The target is a ribbon-helix-helix domain-containing protein: MRTQRKRSLSIAGHRTSVSLEEPFWTGLREIAAERNLPLTALIAEIDLARAEDNLSSALRLHVLAHYRAMAGRSA

The starting binder is a nanobody (VHH): EVQLVESGGGLVQPGGSLTLSCAASGFTFSPYGMAWYRQAPGKKRELVAGIFTDGKTTYADSVKGRFTISRDNAKNSVYLQMNSLRAEDTAVYYCAAFLESDDDPRILEVYWGQGTLVTVSS

Predicted starting complex, target first:
């Protein structure tokens, strides 16, 4: 049973891949739209902002933090 | 091969102006959104300004009213006019290209330039 969707990324000329469950892709698209940014730009910002964490994990955490803030909670 | 080459950085005094240029090659320029990011020492790289394929622009709050982004598709170039410069604008400025995709792209493309240093100091 597959719960993740894999995407190929080309960041700084290097290919990598990211696997996320579909609700997280939906969340990233919504966040990008709210910021008037292409999805690729949002992902690049999250990639640059992360320390040594896995990119897929950084993306999931970003989505979670966004919706927690919408629910009136703070990090 | 895709290349983004920034130029126009340098040393300026507070209140001064600079124009940054970014020349792009190795890809069809028009379907890419273009942006300027900057990174000061010890800080994360942050969006400064973006100009996208639908003509919309975006600016960081800290630069609104002082910086203007523009693009010239015929010259494969994007520009950042920086006025009223402050010490906190000191950073390496990077040109970036983002392939604008539909809601479910299979390939996400981001290209970065090498950066040009802007130092605002008396």
């Amino acid at each position: 049973m597959r719960t993740q969707r894999k995407r190929s990324l080309s960041i700084a000329g290097h290919r990598t891949s990211v696997s996320l469950e579909e609700p997280f892709w939906t969340g990233l698209r919504e966040i990008a739209a709210e910021r008037n940014l292409p999805l690729t730009a949002l992902i690049a910002e999250i990639d640059l902002a992360r320390a040594e964490d896995n990119l897929s994990s950084a993306l999931r955490l970003h989505v979670l933090a966004h919706y927690r803030a919408m629910a009136g909670r703070s990090a | 091969e895709v290349q983004l080459v920034e130029s126009g950085g340098g040393l300026v005094q507070p209140g001064g102006s600079l124009t940054l240029s970014c020349a792009a090659s190795g890809f069809t320029f028009s379907p890419y959104g273009m942006a300027w990011y900057r990174q000061a020492p010890g800080k994360k790289r942050e969006l400064v300004a973006g100009i996208f394929t639908d003509g919309k622009t975006t600016y960081a709050d800290s630069v609104k009213g002082r910086f203007t982004i523009s693009r010239d598709n015929a010259k494969n170039s994007v520009y950042l006019q920086m006025n009223s410069l402050r010490a906190e604008d000191t950073a390496v400025y990077y040109c970036a290209a983002f392939l604008e995709s539909d809601d479910d792209p299979r390939i996400l493309e981001v290209y970065w330039g090498q950066g040009t240093l802007v130092t605002v100091s008396s």

The site combines strand residues of the target, including R7 through I11, with a helical surface from L39 to L48 and the adjoining N36 to P38 loop. The nanobody's CDR3 runs along the strand and reaches the helix, while CDR2 and the framework meet the loop and helix. Numbering is sequential along each chain and follows no antibody scheme.

All structures and outcomes here are computed rather than measured. Each candidate is compared with the parent, the best design so far, and a substitution is carried forward only where stated.

For F98V, in CDR3, the model expects binding to fall. The parent's phenylalanine lies against T40 and A41 of the target helix. The variant cannot be placed reliably, but valine is plausibly too short to cover that surface.

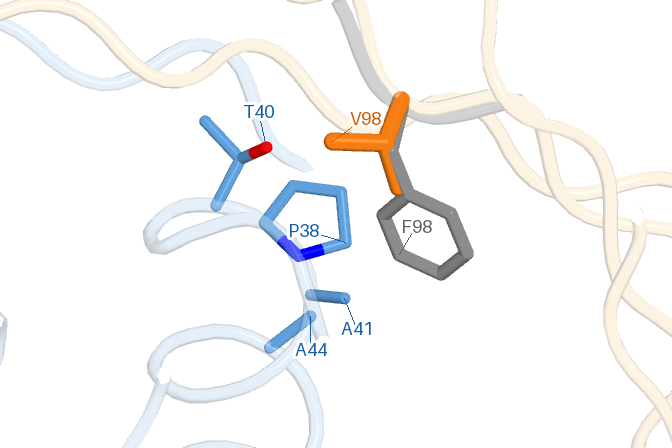
F98V is overlaid on the parent's pose, with the old side chain gray, the new one orange, and target P38, T40, A41 and A44 blue. Dashes in these pictures mark polar contacts in a single prediction; the text counts only contacts that most of the models share.

With D103Q, also in CDR3, predicted affinity stays put. The aspartate touches target R29 and makes a backbone hydrogen bond to it. Glutamine's contacts are uncertain, though the outcome suggests that the negative charge is dispensable.

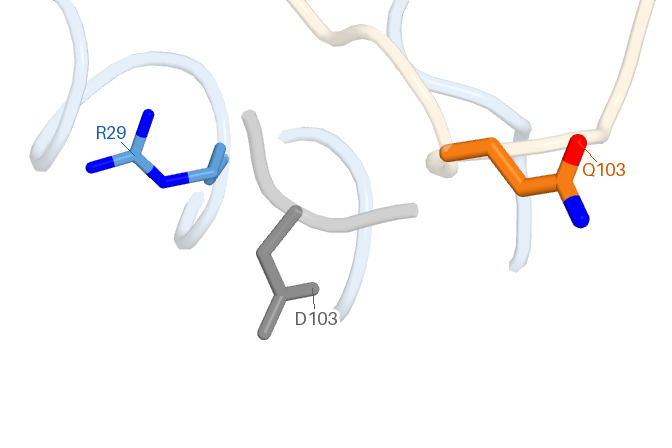
D103Q is overlaid on the parent's pose beside target R29.

Carrying L99K in CDR3, the nanobody is predicted to bind more weakly than the parent. L99 hydrogen-bonds to target T40 through its backbone, which lysine could also do. Without a dependable pose, we can only suspect that a long, charged side chain fits poorly here.

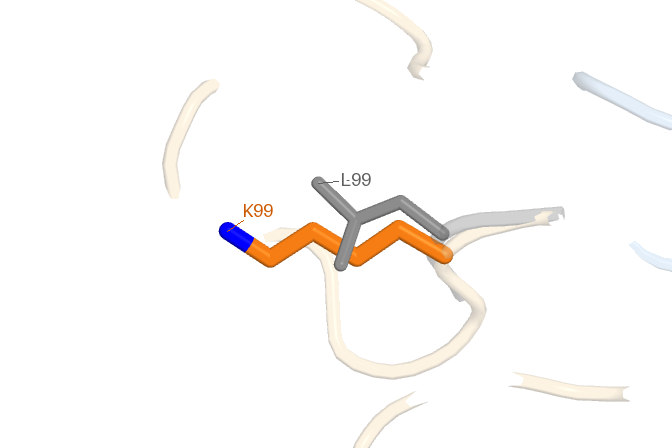
L99K is overlaid on the parent's pose, with no target residue near enough to draw.

For the CDR2 variant F52S, modelled binding deteriorates. F52 rests on target P38, a familiar pairing of an aromatic ring with proline. Serine's placement is unresolved, but it presumably cannot replace that broad nonpolar face.

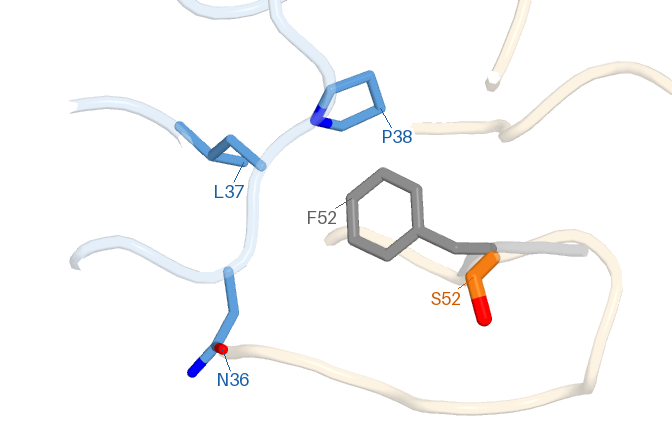
F52S is overlaid on the parent's pose near target N36, L37 and P38.

For I107Y, in CDR3, the model expects binding to hold. The isoleucine only grazes target S8 and R15, so there may be little to lose. No trustworthy structure shows where the tyrosine goes.

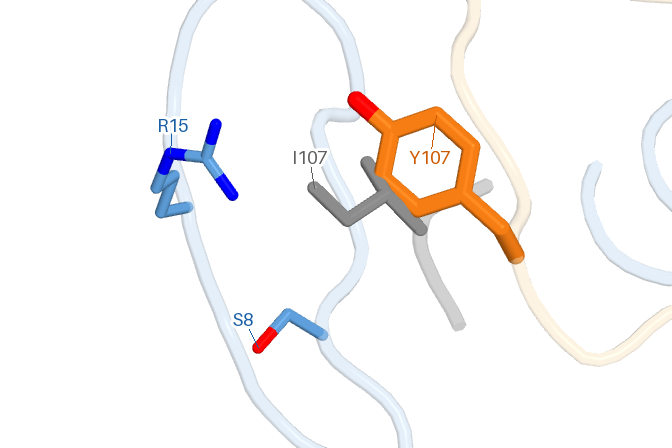
I107Y is overlaid on the parent's pose near target S8 and R15.

With V110W, late in CDR3, predicted affinity increases greatly. Valine touches target T40 and A44, and its backbone pairs with those of S10 and A12. Tryptophan keeps the helix contacts and extends to target L9, I43 and D47, although the backbone pairing is absent from this model.

The pose shifts, bringing binder F98 against target A44 and binder L108 against target I43. Binder D104 loses its salt bridges to target R5 and R7, and binder P105 its backbone bond to R7. The likely lesson is that filling the largely nonpolar space between strand and helix outweighs these polar losses. This candidate becomes the parent.

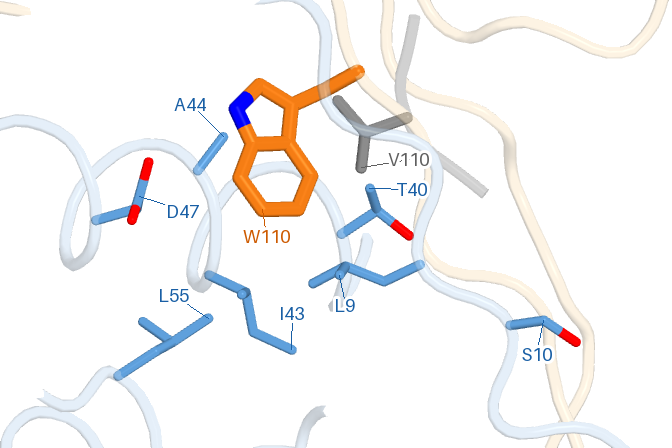
V110W is shown among target L9, S10, T40, I43, A44 and D47.

Carrying G33F in CDR1, the nanobody is predicted to bind more strongly than the parent. Glycine makes no consistent contact, whereas phenylalanine reaches target L37, P38 and A41. Its ring appears to cover a hydrophobic patch where the loop enters the helix.

The pose moves again. Binder F52 gains target N36, binder W110 gains target I11, and binder L108 pairs its backbone with target S10, while binder E100 leaves target P38. The parent now carries G33F+V110W.

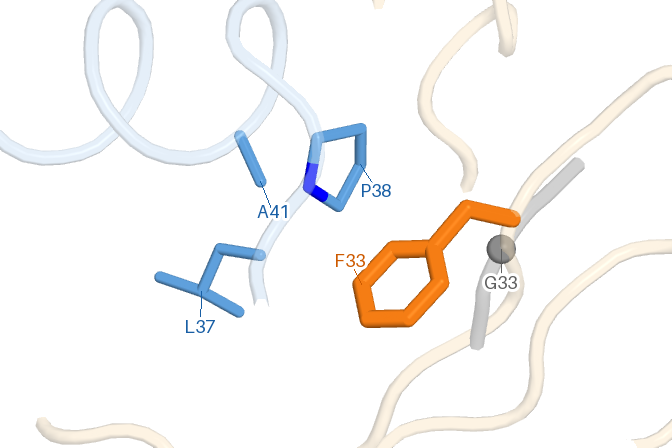
G33F is shown with target L37, P38 and A41.

For the CDR3 variant R106S, modelled binding is essentially unchanged. Arginine only brushes target S8, L9 and S10, and serine brushes L9 and S10. The long cationic side chain seems to contribute little.

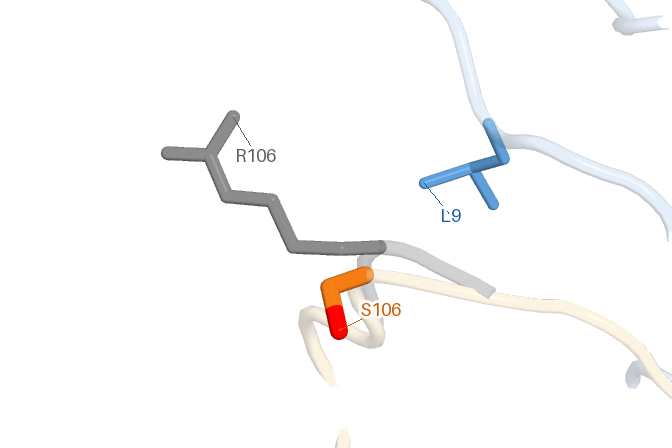
R106S is shown beside target L9.

For I107N, the model expects binding to hold. Isoleucine's faint contact with target S10 disappears, and asparagine finds no regular partner. In the shifted pose, binder E109 forms a salt bridge with target R15, with no evident net benefit.

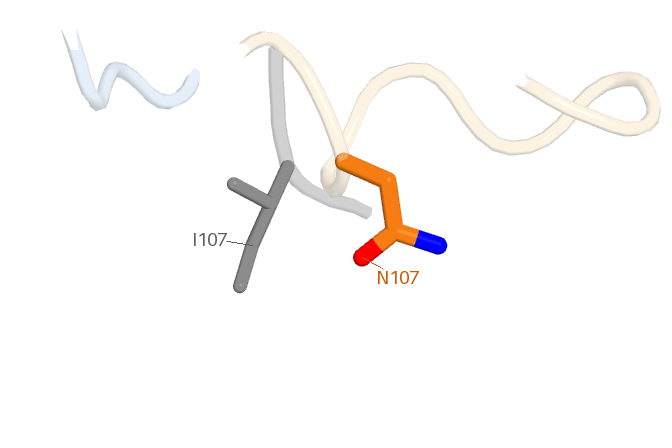
I107N is shown with the parent overlaid on the new pose and no target residue near enough to draw.

With R106F, predicted affinity stays about level. Where arginine skims the target strand, phenylalanine settles against target R7 and W25. Aromatic rings often pair well with such residues, so the contacts do not explain the lack of gain.

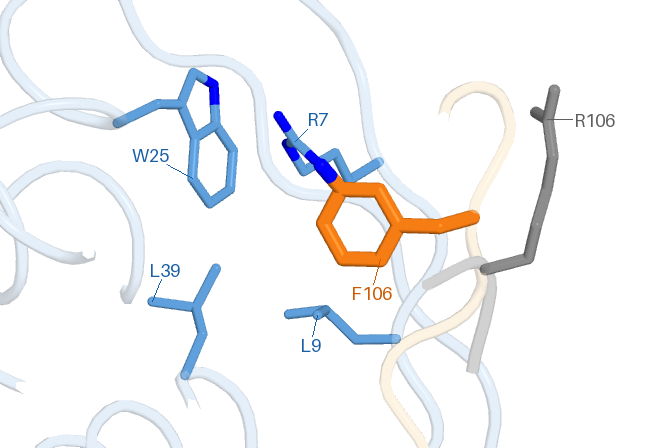
R106F is shown with target R7, L9, W25 and L39.

Carrying T58Q in CDR2, the nanobody is predicted to bind much like the parent. Threonine lies at the fringe of target R35 and N36. The longer glutamine presses against N36 and hydrogen-bonds to its backbone. Elsewhere, binder L108 gains target T40 while binder F52 loses target L37, so the changes may cancel.

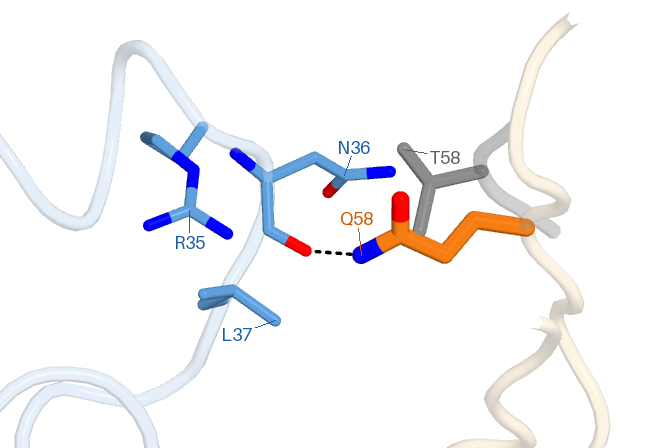
T58Q is shown with target R35, N36 and L37.

For the CDR3 variant D104S, modelled binding persists about as before. In the current parent, D104 again forms a salt bridge with target R7, which serine scarcely reaches. Such a bridge may be worth little, since charged groups give up favorable interactions with water in order to pair.

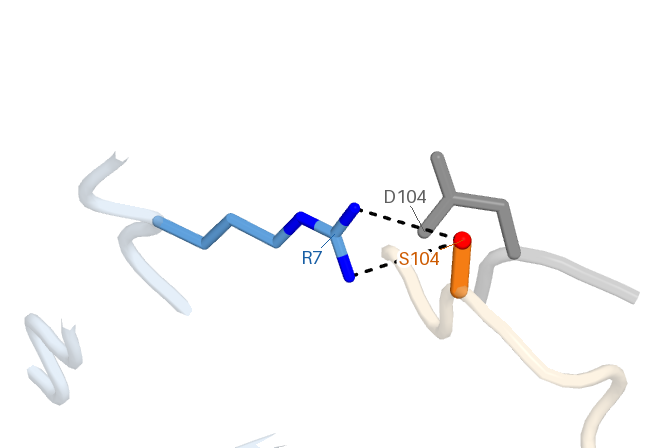
D104S is shown beside target R7.

For P105G, next along the loop, the model expects binding to hold. Both residues make a backbone hydrogen bond to target R7, which suggests that proline's ring and rigidity are not required.

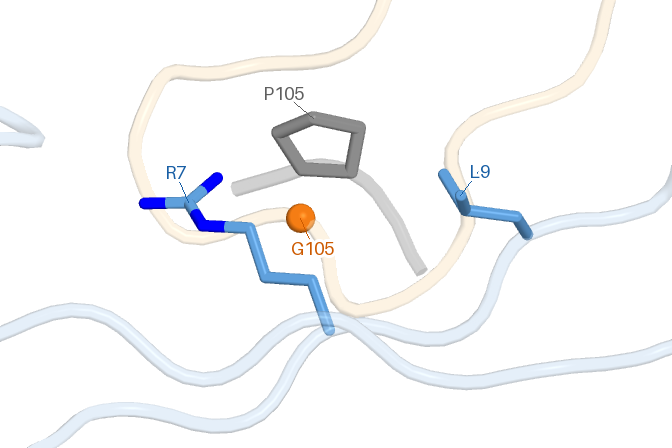
P105G is shown with target R7 and L9.

With I107T, predicted affinity stays put. Isoleucine grazes target S10, and threonine grazes S10 and A12. Tyrosine, asparagine and threonine are all tolerated here, as we would expect of a peripheral side chain.

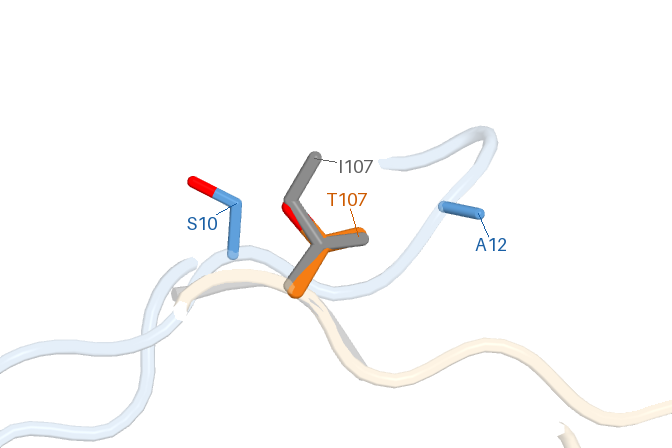
I107T is shown with target S10 and A12.

Carrying E109R in CDR3, the nanobody is predicted to bind about as well as the parent. Glutamate lies against target A12, whereas arginine makes only a glancing contact with target T40. Tolerance of a charge reversal argues that charge matters little at this position.

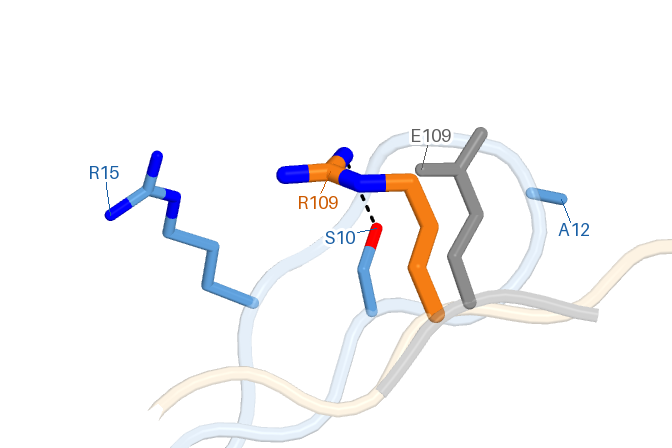
E109R is shown with target S10, A12 and R15.

For the W110S variant, modelled binding deteriorates. Tryptophan contacts target I11, T40, I43, A44 and D47. Serine gives these up and instead hydrogen-bonds to the backbone of target S10, through both its own backbone and its hydroxyl. As with valine, a small residue bonded to the strand apparently cannot match the large ring's packing. W110 stays.

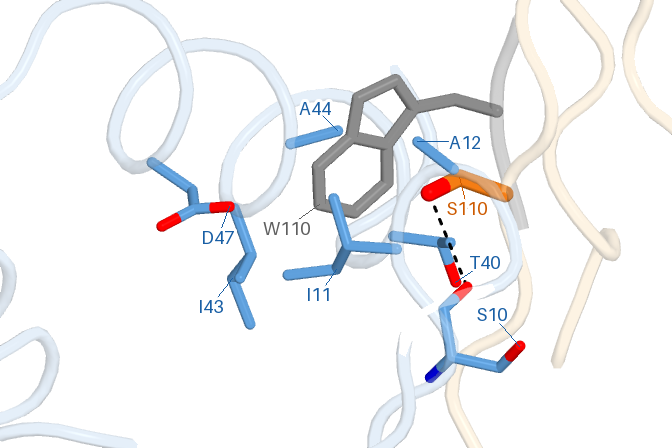
W110S is shown among target S10, I11, T40, I43, A44 and D47.

For L99S, the model expects binding to rise. Serine keeps leucine's backbone hydrogen bond to target T40, and the new contacts appear further along CDR3. Binder D102 now makes a backbone hydrogen bond to target R7, forms a salt bridge with target R29 and touches target L39. A small residue at 99 may let the loop settle differently, which would also fit the poorer result with lysine. The substitution is kept.

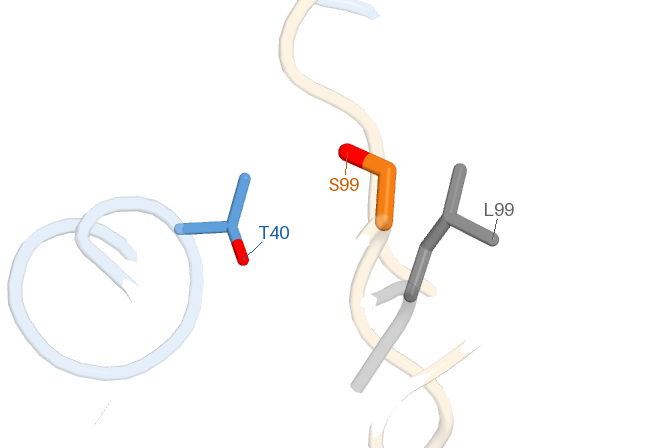
L99S is shown beside target T40.

The best design of the series is G33F+L99S+V110W, predicted to bind far better than the start: EVQLVESGGGLVQPGGSLTLSCAASGFTFSPYFMAWYRQAPGKKRELVAGIFTDGKTTYADSVKGRFTISRDNAKNSVYLQMNSLRAEDTAVYYCAAFSESDDDPRILEWYWGQGTLVTVSS

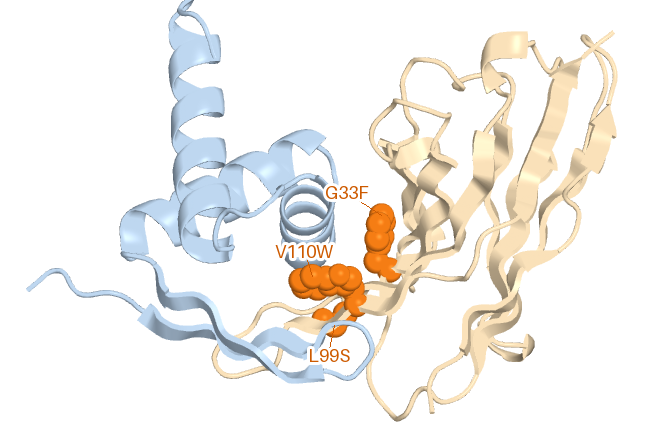
The final complex is shown with the target pale blue, the binder pale orange, and the side chains of binder F33, S99 and W110 as orange spheres.

Against this target, the predictions favor aromatic side chains along the helix and its neighboring loop. Foremost is tryptophan at binder position 110, lying against target I11, I43, A44 and D47. Phenylalanines at 33, 52 and 98 cover target L37, P38, T40 and A41, and a small serine is preferred at 99. In the final model, the backbones of binder L108 and W110 pair with the target from S8 to A12. Framework Y37, R45, L47 and W112 also make contact, though neither they nor L108 are tested by substitution.

The predictions disfavor small replacements for the rings at binder positions 52, 98 and 110, as well as lysine at 99. They are largely indifferent to the substitutions tried at 58, 103 through 107, and 109, where gaining or losing a contact does not by itself change the expected affinity.